# Tuning a minibinder against LSm5

The target is U6 snRNA-associated Sm-like protein LSm5: MSGPVTTDTVLPLELIDQCIGSRIHIIMKDDRELVGTLRGFDDYVNMVLVDVTEYETSSDGRRVTKLDQIILNGNNITMMVPGGEIPDA

The starting design is a 94-residue minibinder: SSKNPYLRLFFFEDKKGKNLIVVLDVKGVKSKEDFEKKLKKEVEKLLKKYGYSEKEAEKEAKKLVEEKLKGNKLVRSRQDEILKYNEERFKKNQ

The predicted pose of the binder on its target:
Amino acid sequence: MSGPVTTDTVLPLELIDQCIGSRIHIIMKDDRELVGTLRGFDDYVNMVLVDVTEYETSSDGRRVTKLDQIILNGNNITMMVPGGEIPDA
Amino acid sequence: SSKNPYLRLFFFEDKKGKNLIVVLDVKGVKSKEDFEKKLKKEVEKLLKKYGYSEKEAEKEAKKLVEEKLKGNKLVRSRQDEILKYNEERFKKNQ
């Protein structure tokens, strides 16, 4: 056996697809975070979220903004957590 | 939800401008060094699949992960929360 073994992995897009209709937690490049219900996404991981709560934390405190619907560009996402609950918080 | 709550999807752009999504299972991560090491390994694996040599993948993955963790306060905060959560679970299971 001389070559690397290619394993079957769950593709990232399949994981995101499984989140449609569910709450997700997103951390953005600019240190904002969002919790919302994923309505859909495209091949570039532009996402439509509904019932969104946005958190912006600064040295002066935390700002909370409620939004009915947003579109996120995948290029602005740093990290995504499936599930709207925060098991590590 | 019945989904795995320990999955984290990290978004990177490599030096060639290619967008990467890396999946990390953070269950049982024991330290900040362990978190960083595991994430680097997952990024290296993906970069090699995209044609990077072993040496180039290691170098690029190190850069990408270190910049992500240094440049994003919320990612570091979530790393700390994962470690705290895992520590609490170990205590409860004793």

The binder's first strand pairs with the target's backbone at T78 and M80. On one side lies a target helix bearing P12, L15 and I16; on the other, target strands present H25, I27, E33, M79 and V81 to the binder's third helix.

All structures and binding outcomes here are computational predictions, not measurements. Each step makes substitutions in the incumbent, the best binder so far, and is judged against it.

## 1. What do L9R and L74F do?

Binder L9 touches target I16, M80 and P82, while L74 touches target I27 and D31 to E33. The pair is computed to be strongly unfavorable. No reliable pose emerges, perhaps because arginine brings charge into a greasy patch.

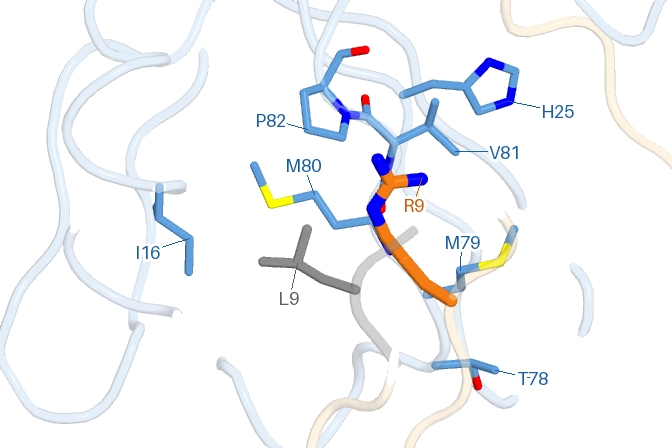
L9R overlaid on the earlier pose near target I16, M80 and P82, with the old side chain gray, the new orange and target residues blue. Each close-up shows one of several predicted models, with close polar atoms joined by dashes; only those that persist from model to model count as bonds in the text.

## 2. How do F10D and E81D fare?

Binder F10 rests against target M79, and E81 sits near the like-charged target D88. The computed effect is strongly unfavorable, leaving the pose uncertain. Aspartate is probably a poor partner for methionine, though neither substitution is tested alone.

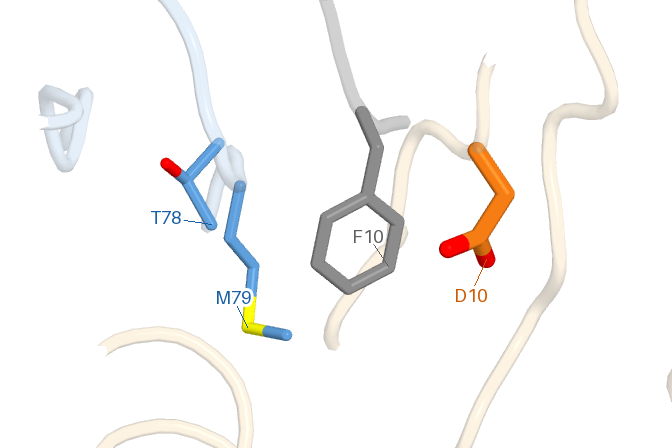
F10D beside target T78 and M79.

## 3. What comes of R8M and F11I?

Binder R8 contacts target M79 and V81; F11 contacts target V45, I77 and T78. This step is computed to be about neutral, so the incumbent stays. M8 keeps target M79, while I11 touches target I77 and M80 and preserves the backbone bond to T78. Another hydrophobic side chain apparently serves here.

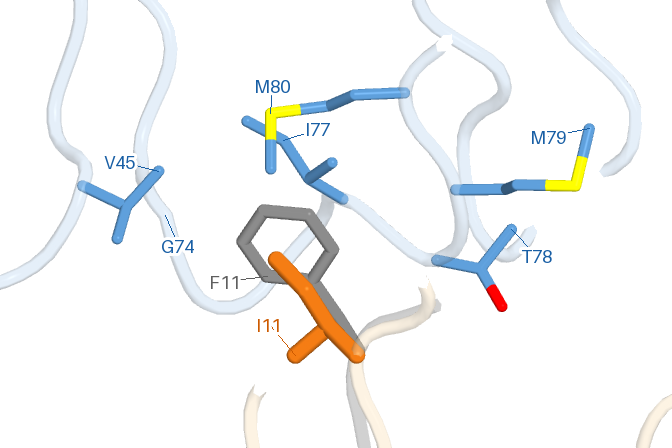
F11I among target V45, I77, T78 and M80.

## 4. What about L7V with N72L?

Binder L7 leans on target L15, and N72 hydrogen-bonds to the backbone of target M28. Together the substitutions are computed to be unfavorable. The pose shifts, both new residues only graze the target, and binder L74 loses its hold on target I27, D31 and R32. Leucine's side chain cannot hydrogen-bond, which may explain the slippage.

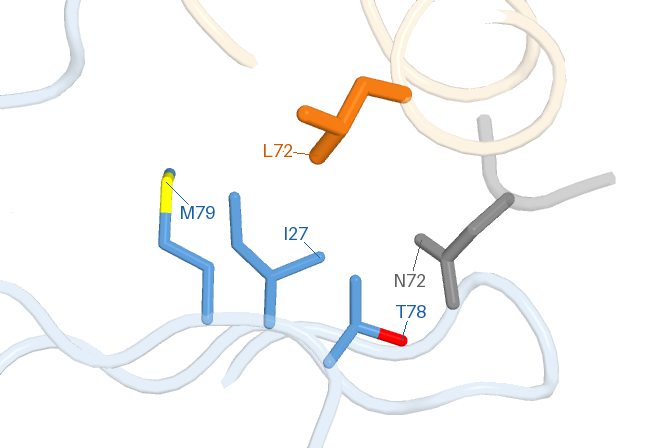
N72L near target I27, T78 and M79, with the old binder overlaid on the new pose.

## 5. Where do K3P and F11Y lead?

Binder K3 touches target Q18 and C19 and bonds to Q18's backbone; F11 sits against target V45, I77 and T78. The prediction is strongly unfavorable. The binder moves, and neither new residue keeps a stable contact. Proline may constrain the loop, or tyrosine's hydroxyl may suit the hydrophobic patch poorly.

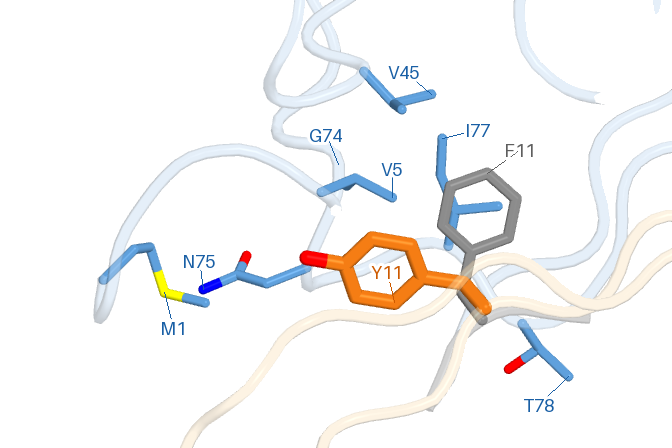
F11Y with target V45, N75, I77 and T78.

## 6. What happens with V23A and R78V?

Binder V23 meets target P12 and L15. Binder R78 touches target H25, I27 and M79, hydrogen-bonding to H25 and forming a salt bridge with E33. The change is computed to be unfavorable. In a shifted pose, A23 only brushes target L15 and V78 has no lasting contact, suggesting both are too short.

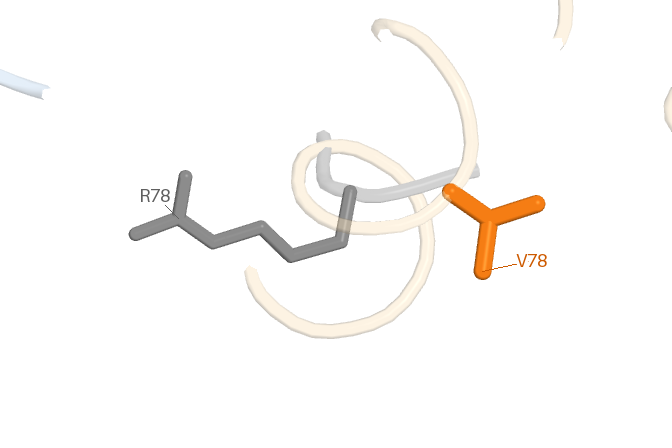
R78V, with the old binder overlaid on the new pose and no target residue close enough to draw.

## 7. How does F11Y fare alongside N19R?

Binder F11 contacts target V45, I77 and T78, whereas N19 just grazes target N75. This combination is computed to be unfavorable. R19 reaches target Y44, and Y11 turns to target G74 and N75, hydrogen-bonding to the latter. These contacts seem a poor trade for the hydrophobic fit and backbone bond to target T78.

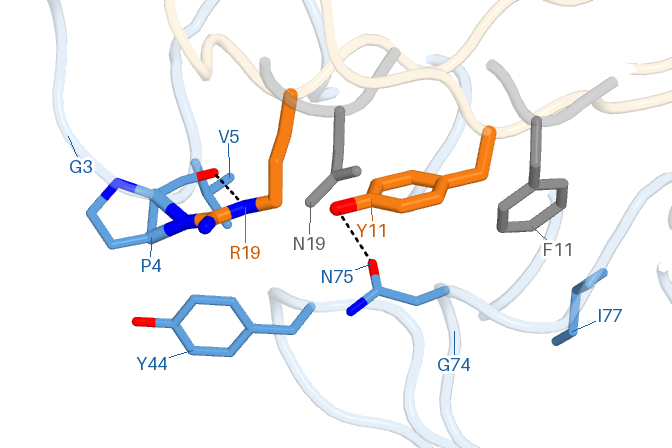
F11Y and N19R near target Y44, G74 and N75.

## 8. What do R8L and R78Y bring?

Binder R8 lies against target M79 and V81; R78 engages target H25, I27, E33 and M79. The pair is computed to be favorable and joins the incumbent. L8 touches target V81, Y78 spreads over target I27, M79, V81 and I86, and binder K68 gains a bond to target T78's backbone. Covering this hydrophobic surface plausibly outweighs the lost salt bridge, though the credit cannot be divided.

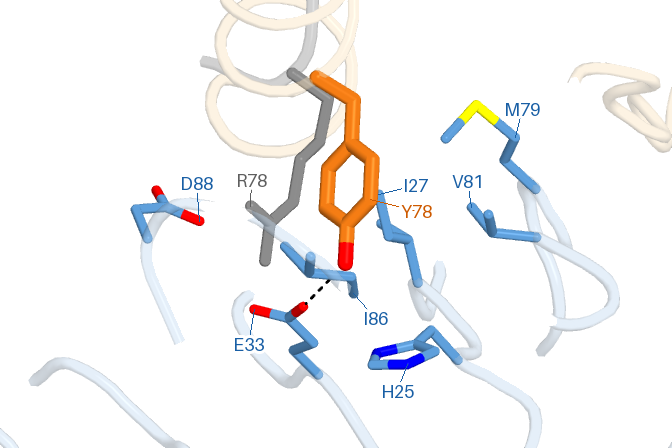
R78Y with target I27, E33, M79, V81 and I86.

## 9. What follows from L9E and F11H?

Binder L9 touches target I16 and P82, F11 touches target V45 and I77, and both make backbone bonds across the strand pairing. The computed outcome is strongly unfavorable, with no dependable pose. As with arginine at binder position 9, polar groups probably cost too much to bury here.

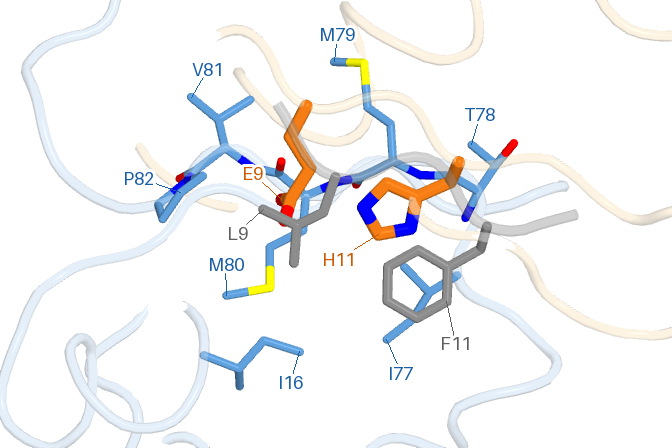
L9E and F11H overlaid on the earlier pose near target I16, I77, T78, M80 and P82.

## 10. How do K18Y and V75W play out?

Binder K18 contacts target T6, and V75 contacts target M79. These substitutions are computed to be strongly unfavorable. Neither aromatic finds a steady partner, the pose changes, and binder L9 leaves target I16. Tryptophan may be too bulky for valine's place.

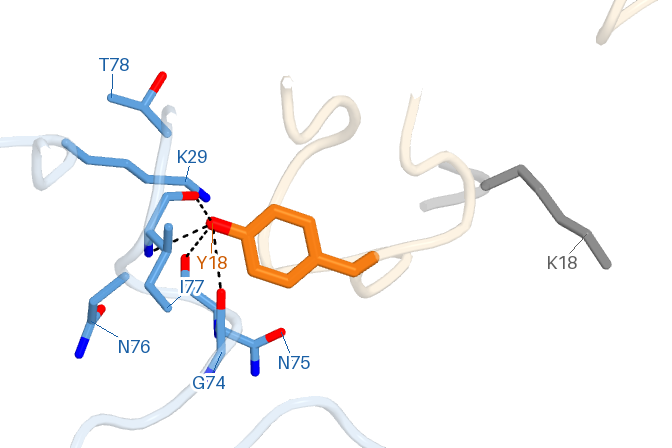
K18Y near target K29, N75 and T78, with the old binder overlaid on the new pose.

## 11. What is the effect of L74N and R89Q?

Binder L74 lies along target I27, D31, R32 and E33; R89 has no persistent target contact. The step is computed to be favorable, and both substitutions carry forward. N74 retains target I27 and E33 and hydrogen-bonds to D31's backbone, while Q89 makes no steady contact. A small amide may suit this polar edge, although an indirect contribution from R89Q remains possible.

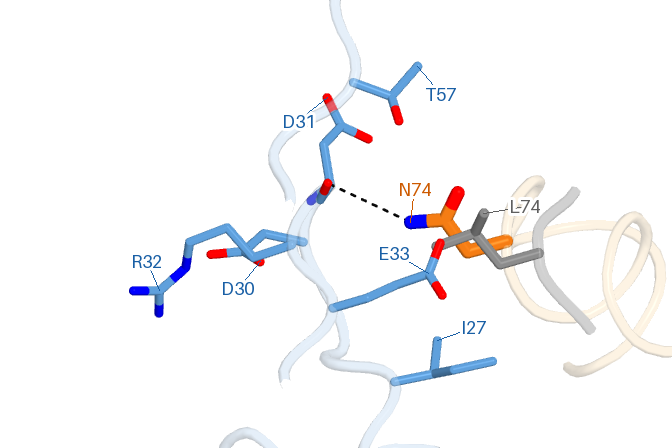
L74N beside target I27, D31, R32 and E33.

## 12. What do D25N and V75A change?

Binder D25 has no stable target partner, while V75 now touches target I27 and M79. The result is computed to be strongly unfavorable. N25 finds no partner either, A75 only skims target I27 and T78, and binder K68 loses a hydrogen bond to T78. With step 10, this suggests position 75 needs a medium-sized side chain, though neither step isolates it.

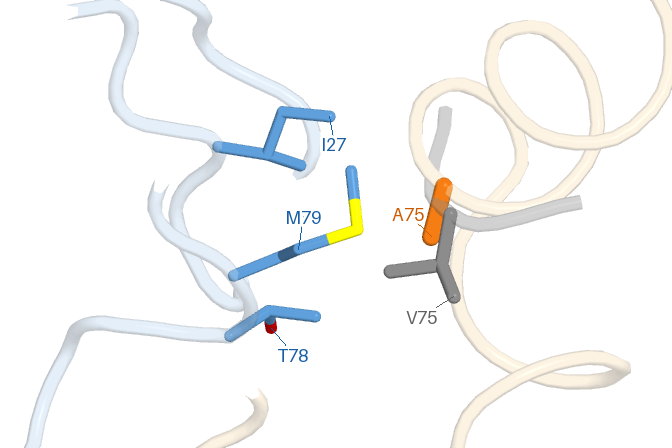
V75A near target I27, T78 and M79.

## 13. What about P5L and E81Q?

Binder P5 grazes target V81, and E81 grazes target D88. The computed effect is roughly neutral, and the incumbent stands. Neither replacement holds a contact, so there was probably little to lose.

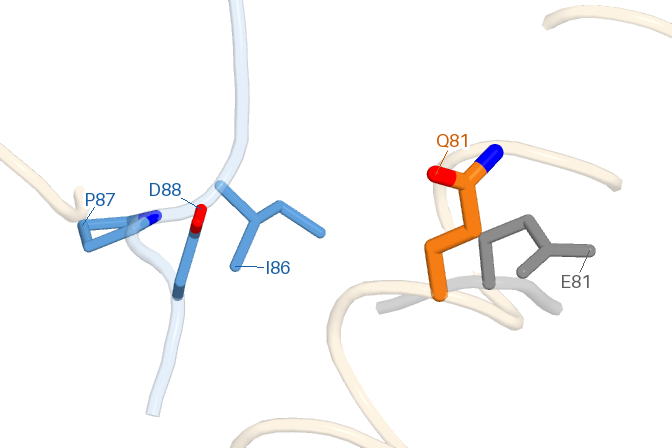
E81Q near target I86, P87 and D88.

## 14. How do V23Q and Y78W fare?

Binder V23 touches target P12 and L15; Y78 now covers target H25, I27, M79 and V81. The pair is computed to be unfavorable. W78 keeps the same partners, but Q23 has only a glancing contact with target L15. As in step 6, weaker hydrophobic contact with the target helix is a plausible cause.

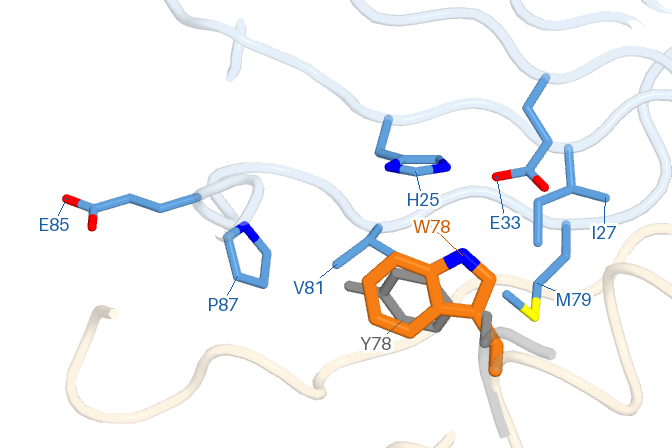
Y78W against target H25, I27, M79 and V81.

## 15. What comes of L7V with K68Q?

Binder L7 contacts target L15, and K68 hydrogen-bonds to target T78. This step is computed to make little difference and is not kept. V7 lightly touches target L15 and M80 to P82, while Q68 rests against T78 without the bond. Since L7V is tolerated here, N72L looks the likelier culprit in step 4, although the surrounding design has changed.

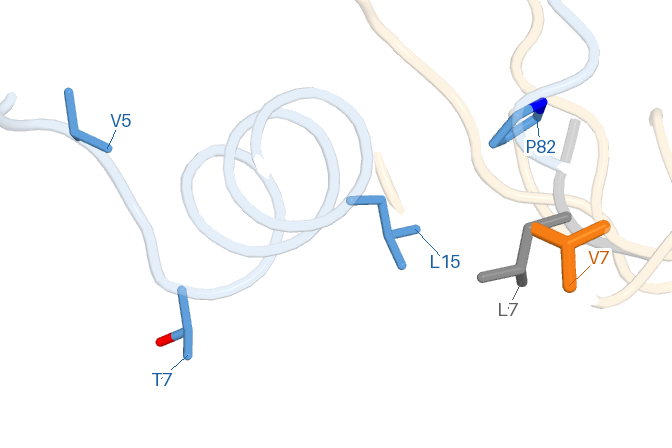
L7V near target L15 and P82.

## 16. Where do K3L and L7K lead?

Binder K3 now only grazes target Q18, while L7 leans on target L15. The combination is computed to be favorable and becomes the incumbent. L3 settles against target Q18, C19 and G83; K7 just brushes target L15, M80 and P82. Leucine's closer fit may supply the gain, but the two are only tested together.

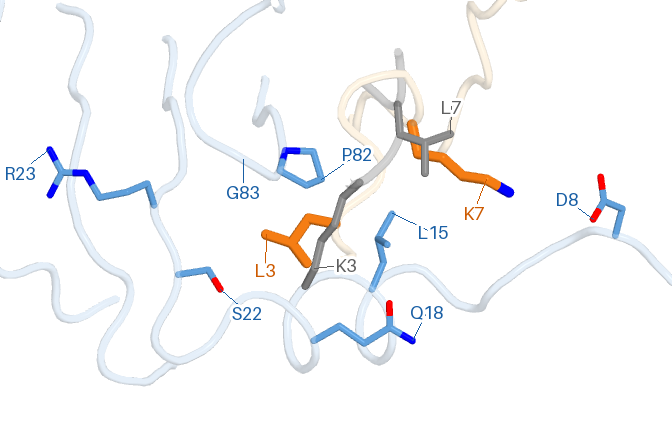
K3L and L7K near target L15, Q18, P82 and G83.

## What does LSm5 want from a binder?

The best design overall carries K3L, L7K, R8L, L74N, Y78 in place of R78, and R89Q: SSLNPYKLLFFFEDKKGKNLIVVLDVKGVKSKEDFEKKLKKEVEKLLKKYGYSEKEAEKEAKKLVEEKLKGNKNVRSYQDEILKYNEEQFKKNQ

It is computed to be far more favorable than the start, with a confidently predicted interface.

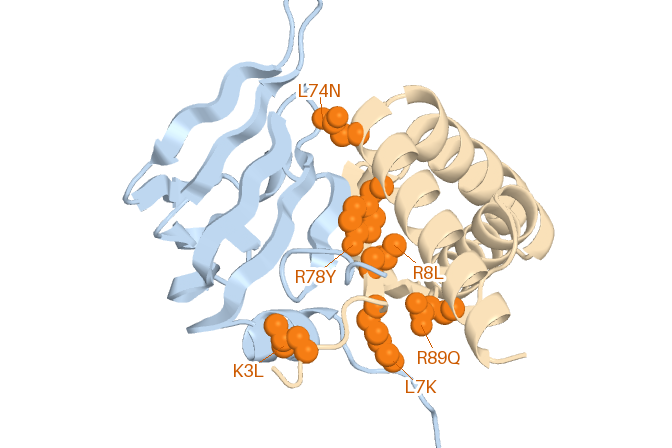
The final complex, with the target pale blue, the binder pale orange and side chains that differ from the start as orange spheres.

Although substitutions always came in pairs, the predictions favor a consistent pattern. At its center is a hydrophobic binder strand, with L9 and F11 bonding to the backbone of target M80 and T78, and L8 and F10 covering target M79. Isoleucine appears tolerated at position 11. Binder L9, I21 and V23 supply nonpolar contact with the target helix around P12, while binder L3 reaches target Q18 and C19.

Along the binder's third helix, the predictions favor compact V75 against target I27 and M79, and aromatic Y78 over target M79, V81 and I86. At the polar edge, they favor asparagine at binder position 74, beside target E33, and at 72, bonding to target M28's backbone.

They argue against charge at binder positions 9 and 10, polar rings at 11, a smaller or polar residue at 23, leucine at 72, very small or bulky residues at 75, and a short side chain at 78.